# Review of a nanobody against the head decoration protein from Enterobacterales

The starting design is a 116-residue nanobody (VHH) that sits against its target, the head decoration protein from Enterobacterales, using all three CDRs and part of its framework. All structures and binding effects described here are computed, and none is measured.

Target sequence: MSEEVLTYFQPLGDSDPVYTARGAADLSAATPALTPLMLNETGKLVAWDGTKAGTAVGLLALSVADSATQVTYFKSGSWRLEDIQWPHGVSDEHLKRNAFVGTALSVV

Starting nanobody sequence: EVQLVESGGGLVQPGRSLTLSCAASGFSVSSNVSGWYRQAPGKQRELVALIFVSDIAYADSVKGRFTISRDNAKNSIYLQMNSLRPEDTALYYCAALVLETIKEYWGQGTQVTVSS

The predicted pose of the binder on its target:
């Protein structure tokens, strides 16, 4: 019966439940936790490339040291903009804030 | 200071069981992401199991054989490894993402060797 209540999880700016999921991945480089992920052309998770809003699907839950064919990622919750490991070269704040539009994950 | 200390590794025969323990200090395992990775010689380090609050995930290669658990009173996480196979031979690391600081921490690893 007893379950962990998500209210014990109190990151800054986040009171929503946080859930994880697993997925097939095609990561070929070191990838830190909280890197945004997207689906590539073959439907596998890769680091979000930062080129189009609404194409990020989750945040990597634990880091990958050099490569991974399967990952666990956060698929919900409210996450502060400054805590997310955005790709280098993406400076448009609106692109970042709207990266996850259409998912249960919010950037705050 | 955040620390993660693994124990329980060893040499075992195929088909046997081991329990790995990870004692955490400096953060609460009840409210942060914790998990077990493993790395075999010449192989990628892979996530074996993850626990976050009530969510648990396993690598496909260990589902049904390994169980991750948490003891909040002892601030520890565990990996029960059943039906061990030679391909489970690896250095096993406890890891955590501490969400208040957004920092990932690692233990030193404990060796598991499955050999007849």
């Amino acid at each position: 019966m007893s379950e962990e209540v998500l209210t014990y999880f109190q990151p800054l700016g986040d009171s929503d439940p946080v859930y994880t999921a697993r997925g097939a991945a095609d990561l070929s480089a070191a990838t830190p936790a909280l890197t945004p992920l997207m689906l590539n052309e073959t439907g596998k998770l890769v680091a979000w490339d930062g080129t189009k809003a609404g194409t990020a699907v989750g945040l990597l839950a634990l880091s990958v040291a050099d490569s991974a064919t399967q990952v666990t990622y956060f698929k919900s919750g409210s996450w502060r903009l400054e805590d997310i490991q955005w790709p280098h070269g993406v400076s448009d704040e609106h692109l970042k804030r709207n990266a996850f539009v259409g998912t249960a994950l919010s950037v705050v | 200071e955040v620390q993660l200390v693994e124990s329980g590794g060893g040499l075992v025969q195929p088909g046997r069981s081991l329990t790995l323990s990870c004692a955490a200090s400096g953060f609460s395992v009840s409210s942060n992401v914790s998990g077990w990775y493993r790395q075999a010689p010449g192989k990628q380090r892979e996530l074996v199991a993850l626990i976050f609050v009530s969510d648990i995930a396993y690598a496909d290669s260990v589902k049904g054989r390994f169980t991750i658990s948490r003891d909040n009173a002892k601030n520890s996480i565990y990996l029960q490894m059943n039906s061990l196979r030679p391909e489970d031979t690896a250095l096993y690391y406890c890891a955590a993402l501490v969400l208040e600081t957004i920092k990932e921490y690692w233990g030193q690893g404990t060796q598991v060797t499955v050999s007849s």

Residues are numbered sequentially along each chain, so nanobody positions may differ from standard antibody numbering.

The middle of the interface is hydrophobic. Binder V33, Y37, L50 and E104 gather around L62 in a target loop, while binder V33, F52 and L97 meet F74 on a target strand. Binder Y37 and E104 also form hydrogen bonds to the backbone of target S63. On one side, CDR2 reaches target V18, T20 and R22, and on the other, CDR3 covers target L34, W79 and D83. Each variant is made from and compared with the working design, meaning the best design up to that point.

1. V53H replaces a CDR2 valine that rests against target L6. In the prediction, the change seems to do essentially nothing to binding. The histidine finds no lasting partner on the target, which suggests that the contact with L6 is worth little. The working design keeps V53.

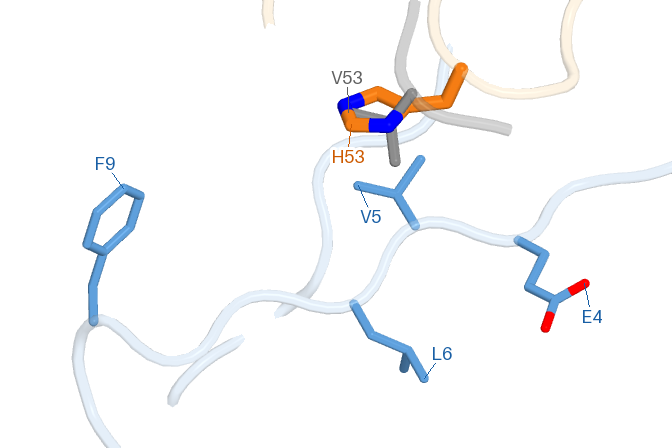
V53H is shown near target E4, V5, L6 and F9, with the old side chain in gray, the new one in orange and target residues in blue. These views use one predicted model apiece and draw its polar contacts as dashes; some don't hold up in repeat predictions, and the text doesn't count them.

2. E104Y changes a CDR3 glutamate that lies against target L62 and S63 and hydrogen-bonds to both the backbone and side chain of S63. The computed verdict is that it seems to hurt binding badly. The variant cannot be placed reliably on the target, so its contacts are unknown. A likely reason is that a bulky ring cannot reproduce the way a carboxylate accepts hydrogen bonds from this loop. E104 stays.

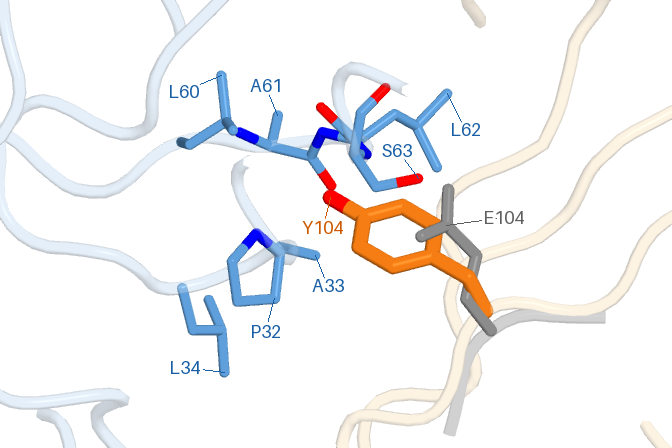
E104Y is laid onto the earlier design's pose, beside target A33, L34, L62 and S63.

3. Y58W enlarges a CDR2 residue whose backbone hydrogen-bonds to target R22. Introduce it and the result is a decline in predicted binding. The tryptophan only grazes target R22 and Q70, and the hydrogen bond is no longer seen. The larger ring may shift the binder's main chain out of position, which is how a side-chain mutation can cost a backbone contact. Y58 is retained.

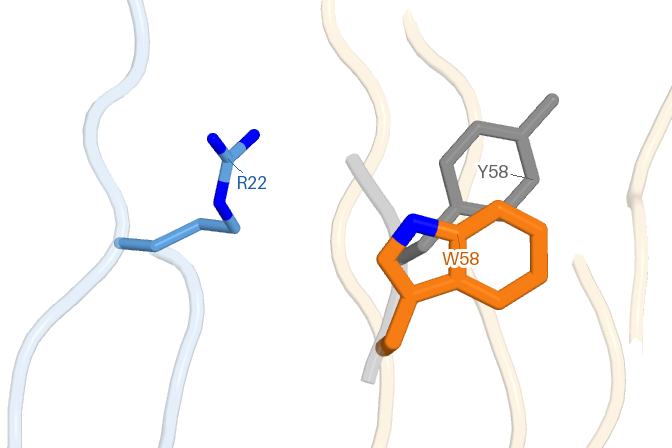
Y58W is shown with target R22.

4. F52Y adds a hydroxyl to a CDR2 ring that contacts target F9, V18 and F74. Modelled engagement of the target wanes. The tyrosine hydrogen-bonds to the backbone of target V18 and lies against V18, T20 and F74, but no longer F9. The new bond probably fails to repay the cost of moving a polar group from water into a largely hydrophobic site. The mutation is dropped.

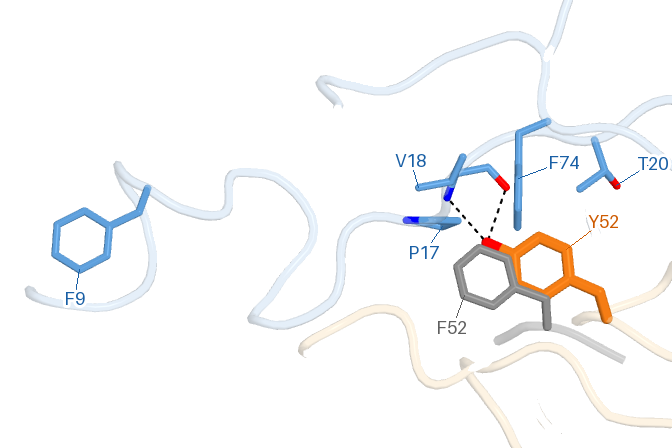
F52Y is shown among target F9, P17, V18, T20 and F74.

5. S54N/I102R alters a CDR2 serine that just brushes target E4 and a CDR3 isoleucine that sits against target L34 and D83. The variant is predicted to bind more strongly than the working design. N54 has no persistent contact, while R102 keeps both of the isoleucine's partners and adds a salt bridge to D83. Elsewhere, binder Y37 gains a hydrogen bond to target S63, binder L47 meets target L62, and binder E104 loses its packing against S63. The contacts point toward position 102, but neither mutation is tested alone, so the gain belongs to the pair. Both enter the working design.

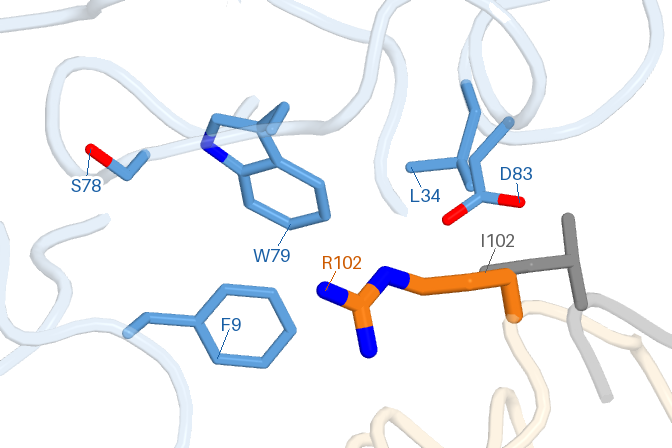
I102R is shown with target F9, L34, S78, W79 and D83.

6. E100R reverses the charge of a CDR3 residue that has no stable contact with the target. In predicted binding, the variant performs on par with the working design. The arginine finds no partner either, so this side chain probably faces solvent, where the sign of its charge matters little. E100 remains.

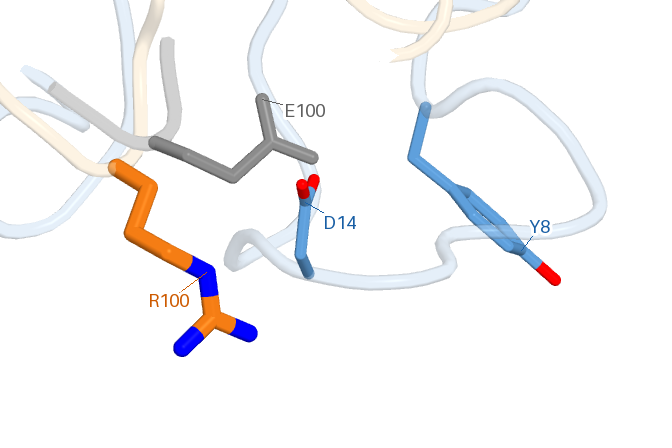
E100R is shown with target Y8 and D14.

7. V33Y/F52L changes a CDR1 valine that touches target L62 and F74, together with the CDR2 phenylalanine that now lies against target V18, T20 and F74. The change seems to hurt predicted binding severely, and no dependable bound arrangement emerges. Tyrosine may crowd the space beside target L62 while leucine leaves the neighboring surface poorly covered, although this variant cannot separate the two effects. Neither mutation is kept.

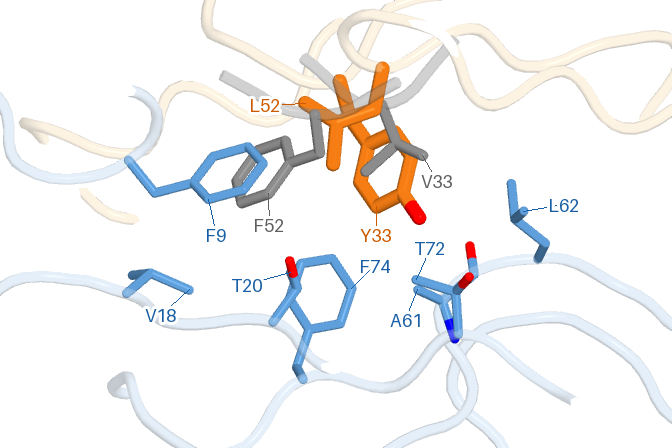
V33Y/F52L is shown with target V18, T20, L62, T72 and F74.

8. S31W/L97W puts tryptophan in place of a CDR1 serine with no regular target contact and a CDR3 leucine that rests on target L34 and F74. The prediction for this pair is a heavy loss of binding. The model settles on no clear complex, so there are no new contacts to inspect. Overfilling the space occupied by L97 is a plausible cause, but an effect of S31W cannot be excluded. The working design is unchanged.

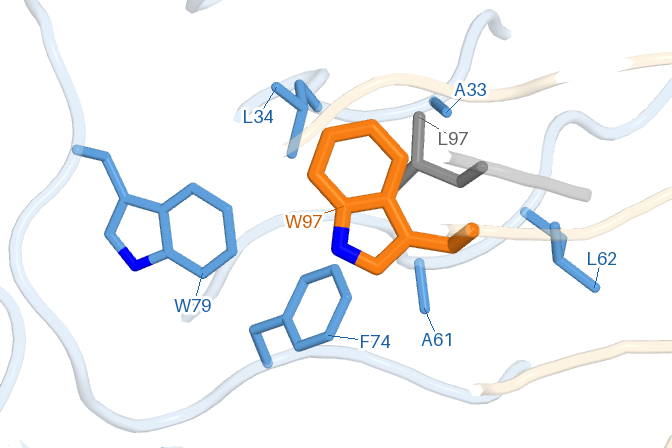
L97W is shown among target A33, L34, L62, F74 and W79.

9. G35Q gives a side chain to a CDR1 glycine that lightly touches target L62. Introduce it and predicted binding falls steeply, leaving the nanobody's position on the target uncertain. Glycine may be useful here for the room it leaves, since a glutamine could intrude on target L62 or on the binder residues around it. G35 stays.

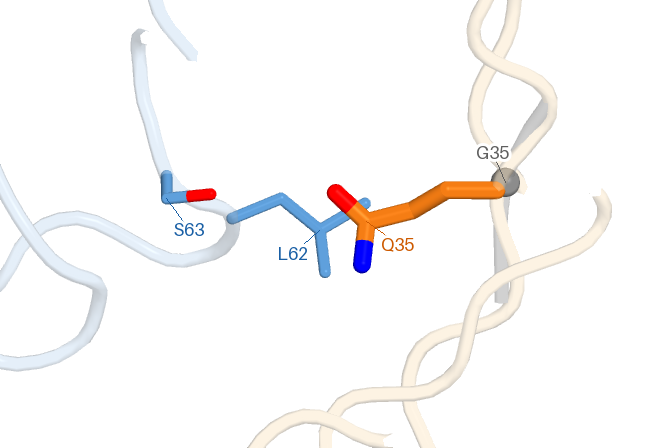
G35Q is laid onto the earlier design's pose, next to target L62 and S63.

10. V33M lengthens the CDR1 side chain that contacts target L62 and F74. Computed engagement of the target weakens sharply, and the variant has no trustworthy docked position. Methionine is hydrophobic like valine, so hydrophobicity alone appears insufficient. A site with room only for a compact residue would explain this result and also fit the earlier variant containing V33Y. The working design keeps V33.

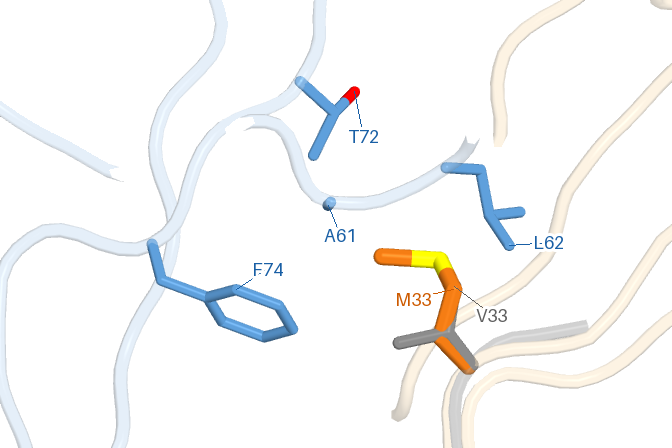
V33M is shown with target A61, L62, T72 and F74.

11. S34M replaces a CDR1 serine that makes only glancing contact with target L62. This variant is expected to bind more strongly than the working design. The methionine's contact with L62 is just as marginal, so the interface does not explain the gain. In nanobodies this position usually points into the domain's core and is often methionine. Filling that core may steady the neighboring binder residues V33 and G35. S34M is carried forward.

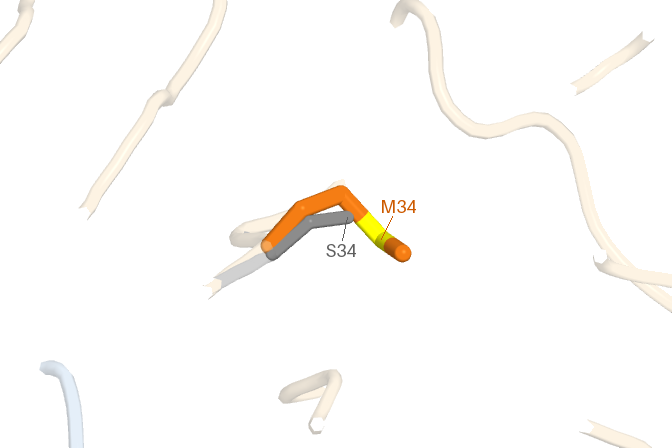
S34M is shown with no target residue close enough to be drawn.

12. D55T changes a CDR2 aspartate that hydrogen-bonds to target T20. Against the target, the variant is predicted to perform about as well as the working design. Threonine also bonds to T20, suggesting that a small polar group serves here with or without a charge. Elsewhere, binder Q44 moves from target D66 to A65, binder Y37 and E104 gain packing against target S63 and A33 respectively, and binder L99 loses touch with target F74. These shifts bring no clear net benefit, and D55 remains.

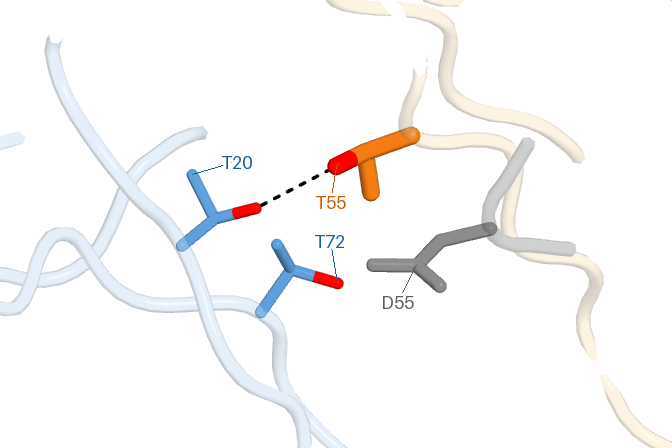
D55T is shown with target T20 and T72.

13. A96K/E104S alters two CDR3 residues: an alanine that skims target L62, and the glutamate that lies against target L62 and S63 and hydrogen-bonds to the latter. The change seems to do great harm to modelled binding, and no reliable complex is obtained. Lysine may bring bulk and charge too close to L62, while serine is probably too short to make the glutamate's bonds. The result fits a need for E104, as E104Y does, but either mutation could be responsible here. Both are discarded.

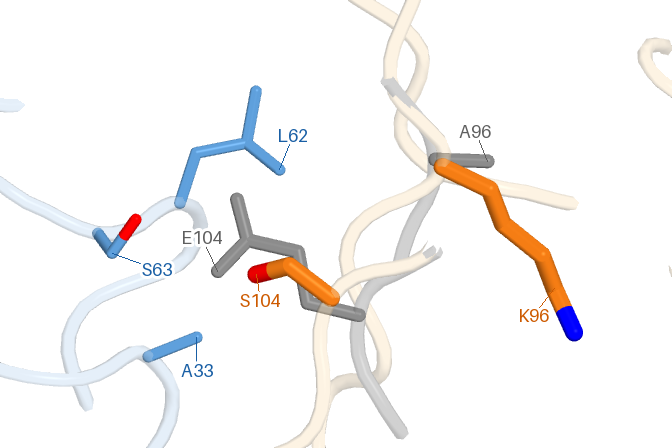
A96K/E104S is laid onto the earlier design's pose, beside target A33, L62 and S63.

14. R102M replaces the CDR3 arginine that now lies against target L34, W79 and D83 and forms a salt bridge with D83. The computed assessment is that it seems to help binding. Methionine keeps the same partners without the salt bridge, while binder L99 loses its contact with target F74. The site therefore appears to value packing against L34 and W79 above charge pairing. Methionine may offer a flexible reach like arginine's without the cost of partly burying a charge. M102 joins the working design.

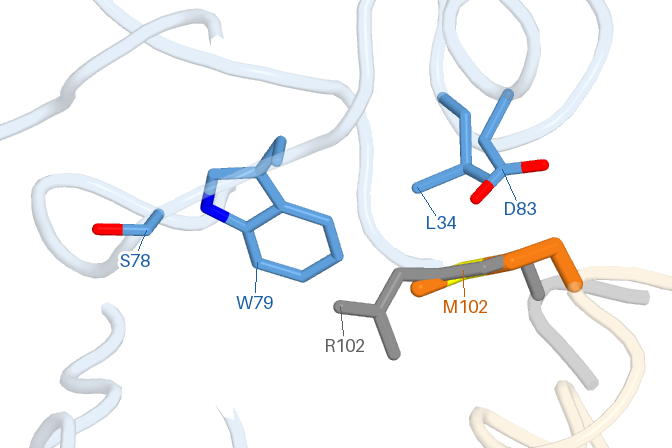
R102M is shown with target L34, S78, W79 and D83.

15. F52L, this time alone, removes the CDR2 ring that covers target V18, T20 and F74. Make this mutation and the result is a large decline in predicted binding, with no well-defined placement on the target. Leucine is thus damaging in this design even without V33Y. Taken with F52Y, the result suggests that the site favors a broad, flat aromatic face with no polar tip. F52 is retained.

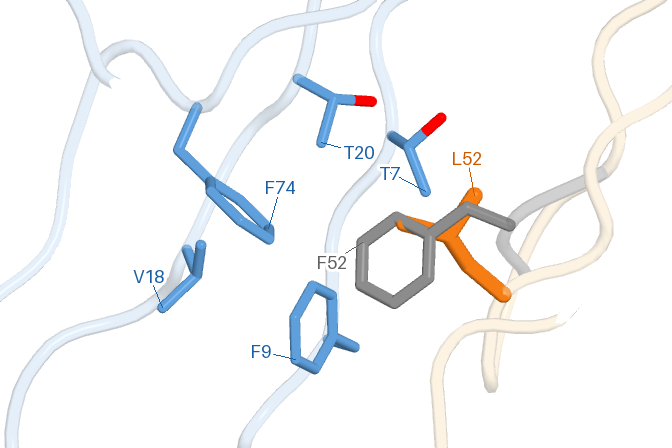
F52L is shown among target T7, F9, V18, T20 and F74.

16. M102F puts a ring in place of the CDR3 methionine that contacts target L34, W79 and D83. Predicted engagement of the target weakens. Phenylalanine touches the same residues, so the contacts alone do not account for the loss. A flexible, unbranched chain may fit this surface better than a rigid or branched one, a reading consistent with the isoleucine, arginine and methionine designs as well. M102 stays.

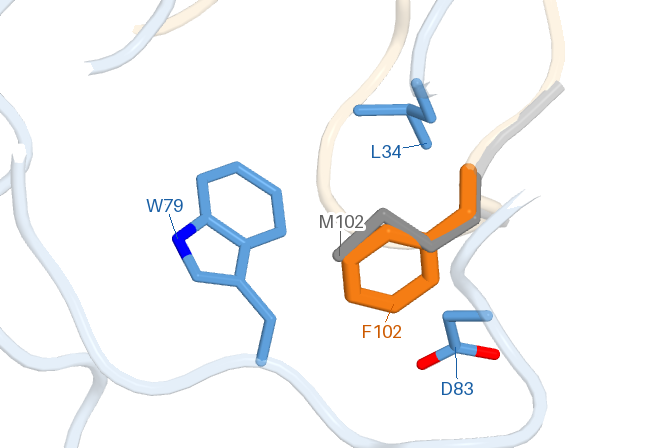
M102F is shown with target L34, W79 and D83.

The best design overall is variant 14, which differs from the start by S34M/S54N/I102M. It is predicted to bind far better than the starting design, and its interface is modelled with confidence.

Final nanobody sequence: EVQLVESGGGLVQPGRSLTLSCAASGFSVSSNVMGWYRQAPGKQRELVALIFVNDIAYADSVKGRFTISRDNAKNSIYLQMNSLRPEDTALYYCAALVLETMKEYWGQGTQVTVSS

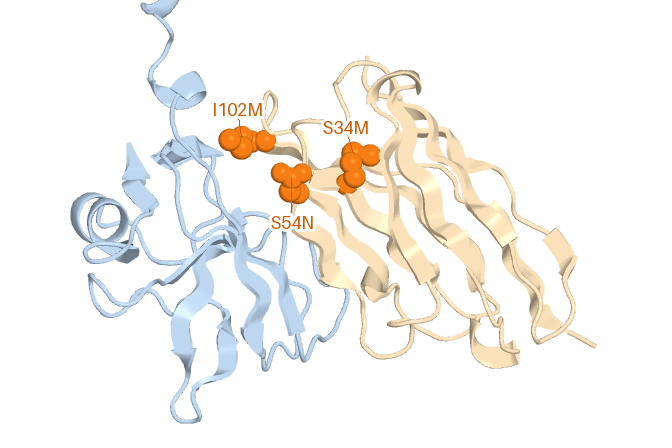
The whole final complex is shown with the target in pale blue, the binder in pale orange and the side chains that differ from the start as orange spheres.

The predictions favor a binder that fits closely around target L62 and F74, with a compact valine at 33, glycine at 35 and phenylalanine at 52. Binder Y37, L47, L50 and L97 complete this hydrophobic surface, though none is tested alone. Beside it, they favor glutamate at binder position 104, which joins Y37 in hydrogen-bonding to target S63, and tyrosine over tryptophan at 58, where the binder's backbone meets target R22. Methionine is the preferred residue among those tried at 102, facing target L34 and W79, and also at binder position 34, where it may support the fold.

Binder positions 53, 55 and 100 tolerate the mutations tried but offer no predicted gain. The predictions argue against adding bulk around target L62 and F74, replacing binder E104, removing or hydroxylating the ring of binder F52, and exchanging methionine for phenylalanine at 102. At both 52 and 102, they favor a well-fitted nonpolar side chain over one that offers an extra hydrogen bond or salt bridge.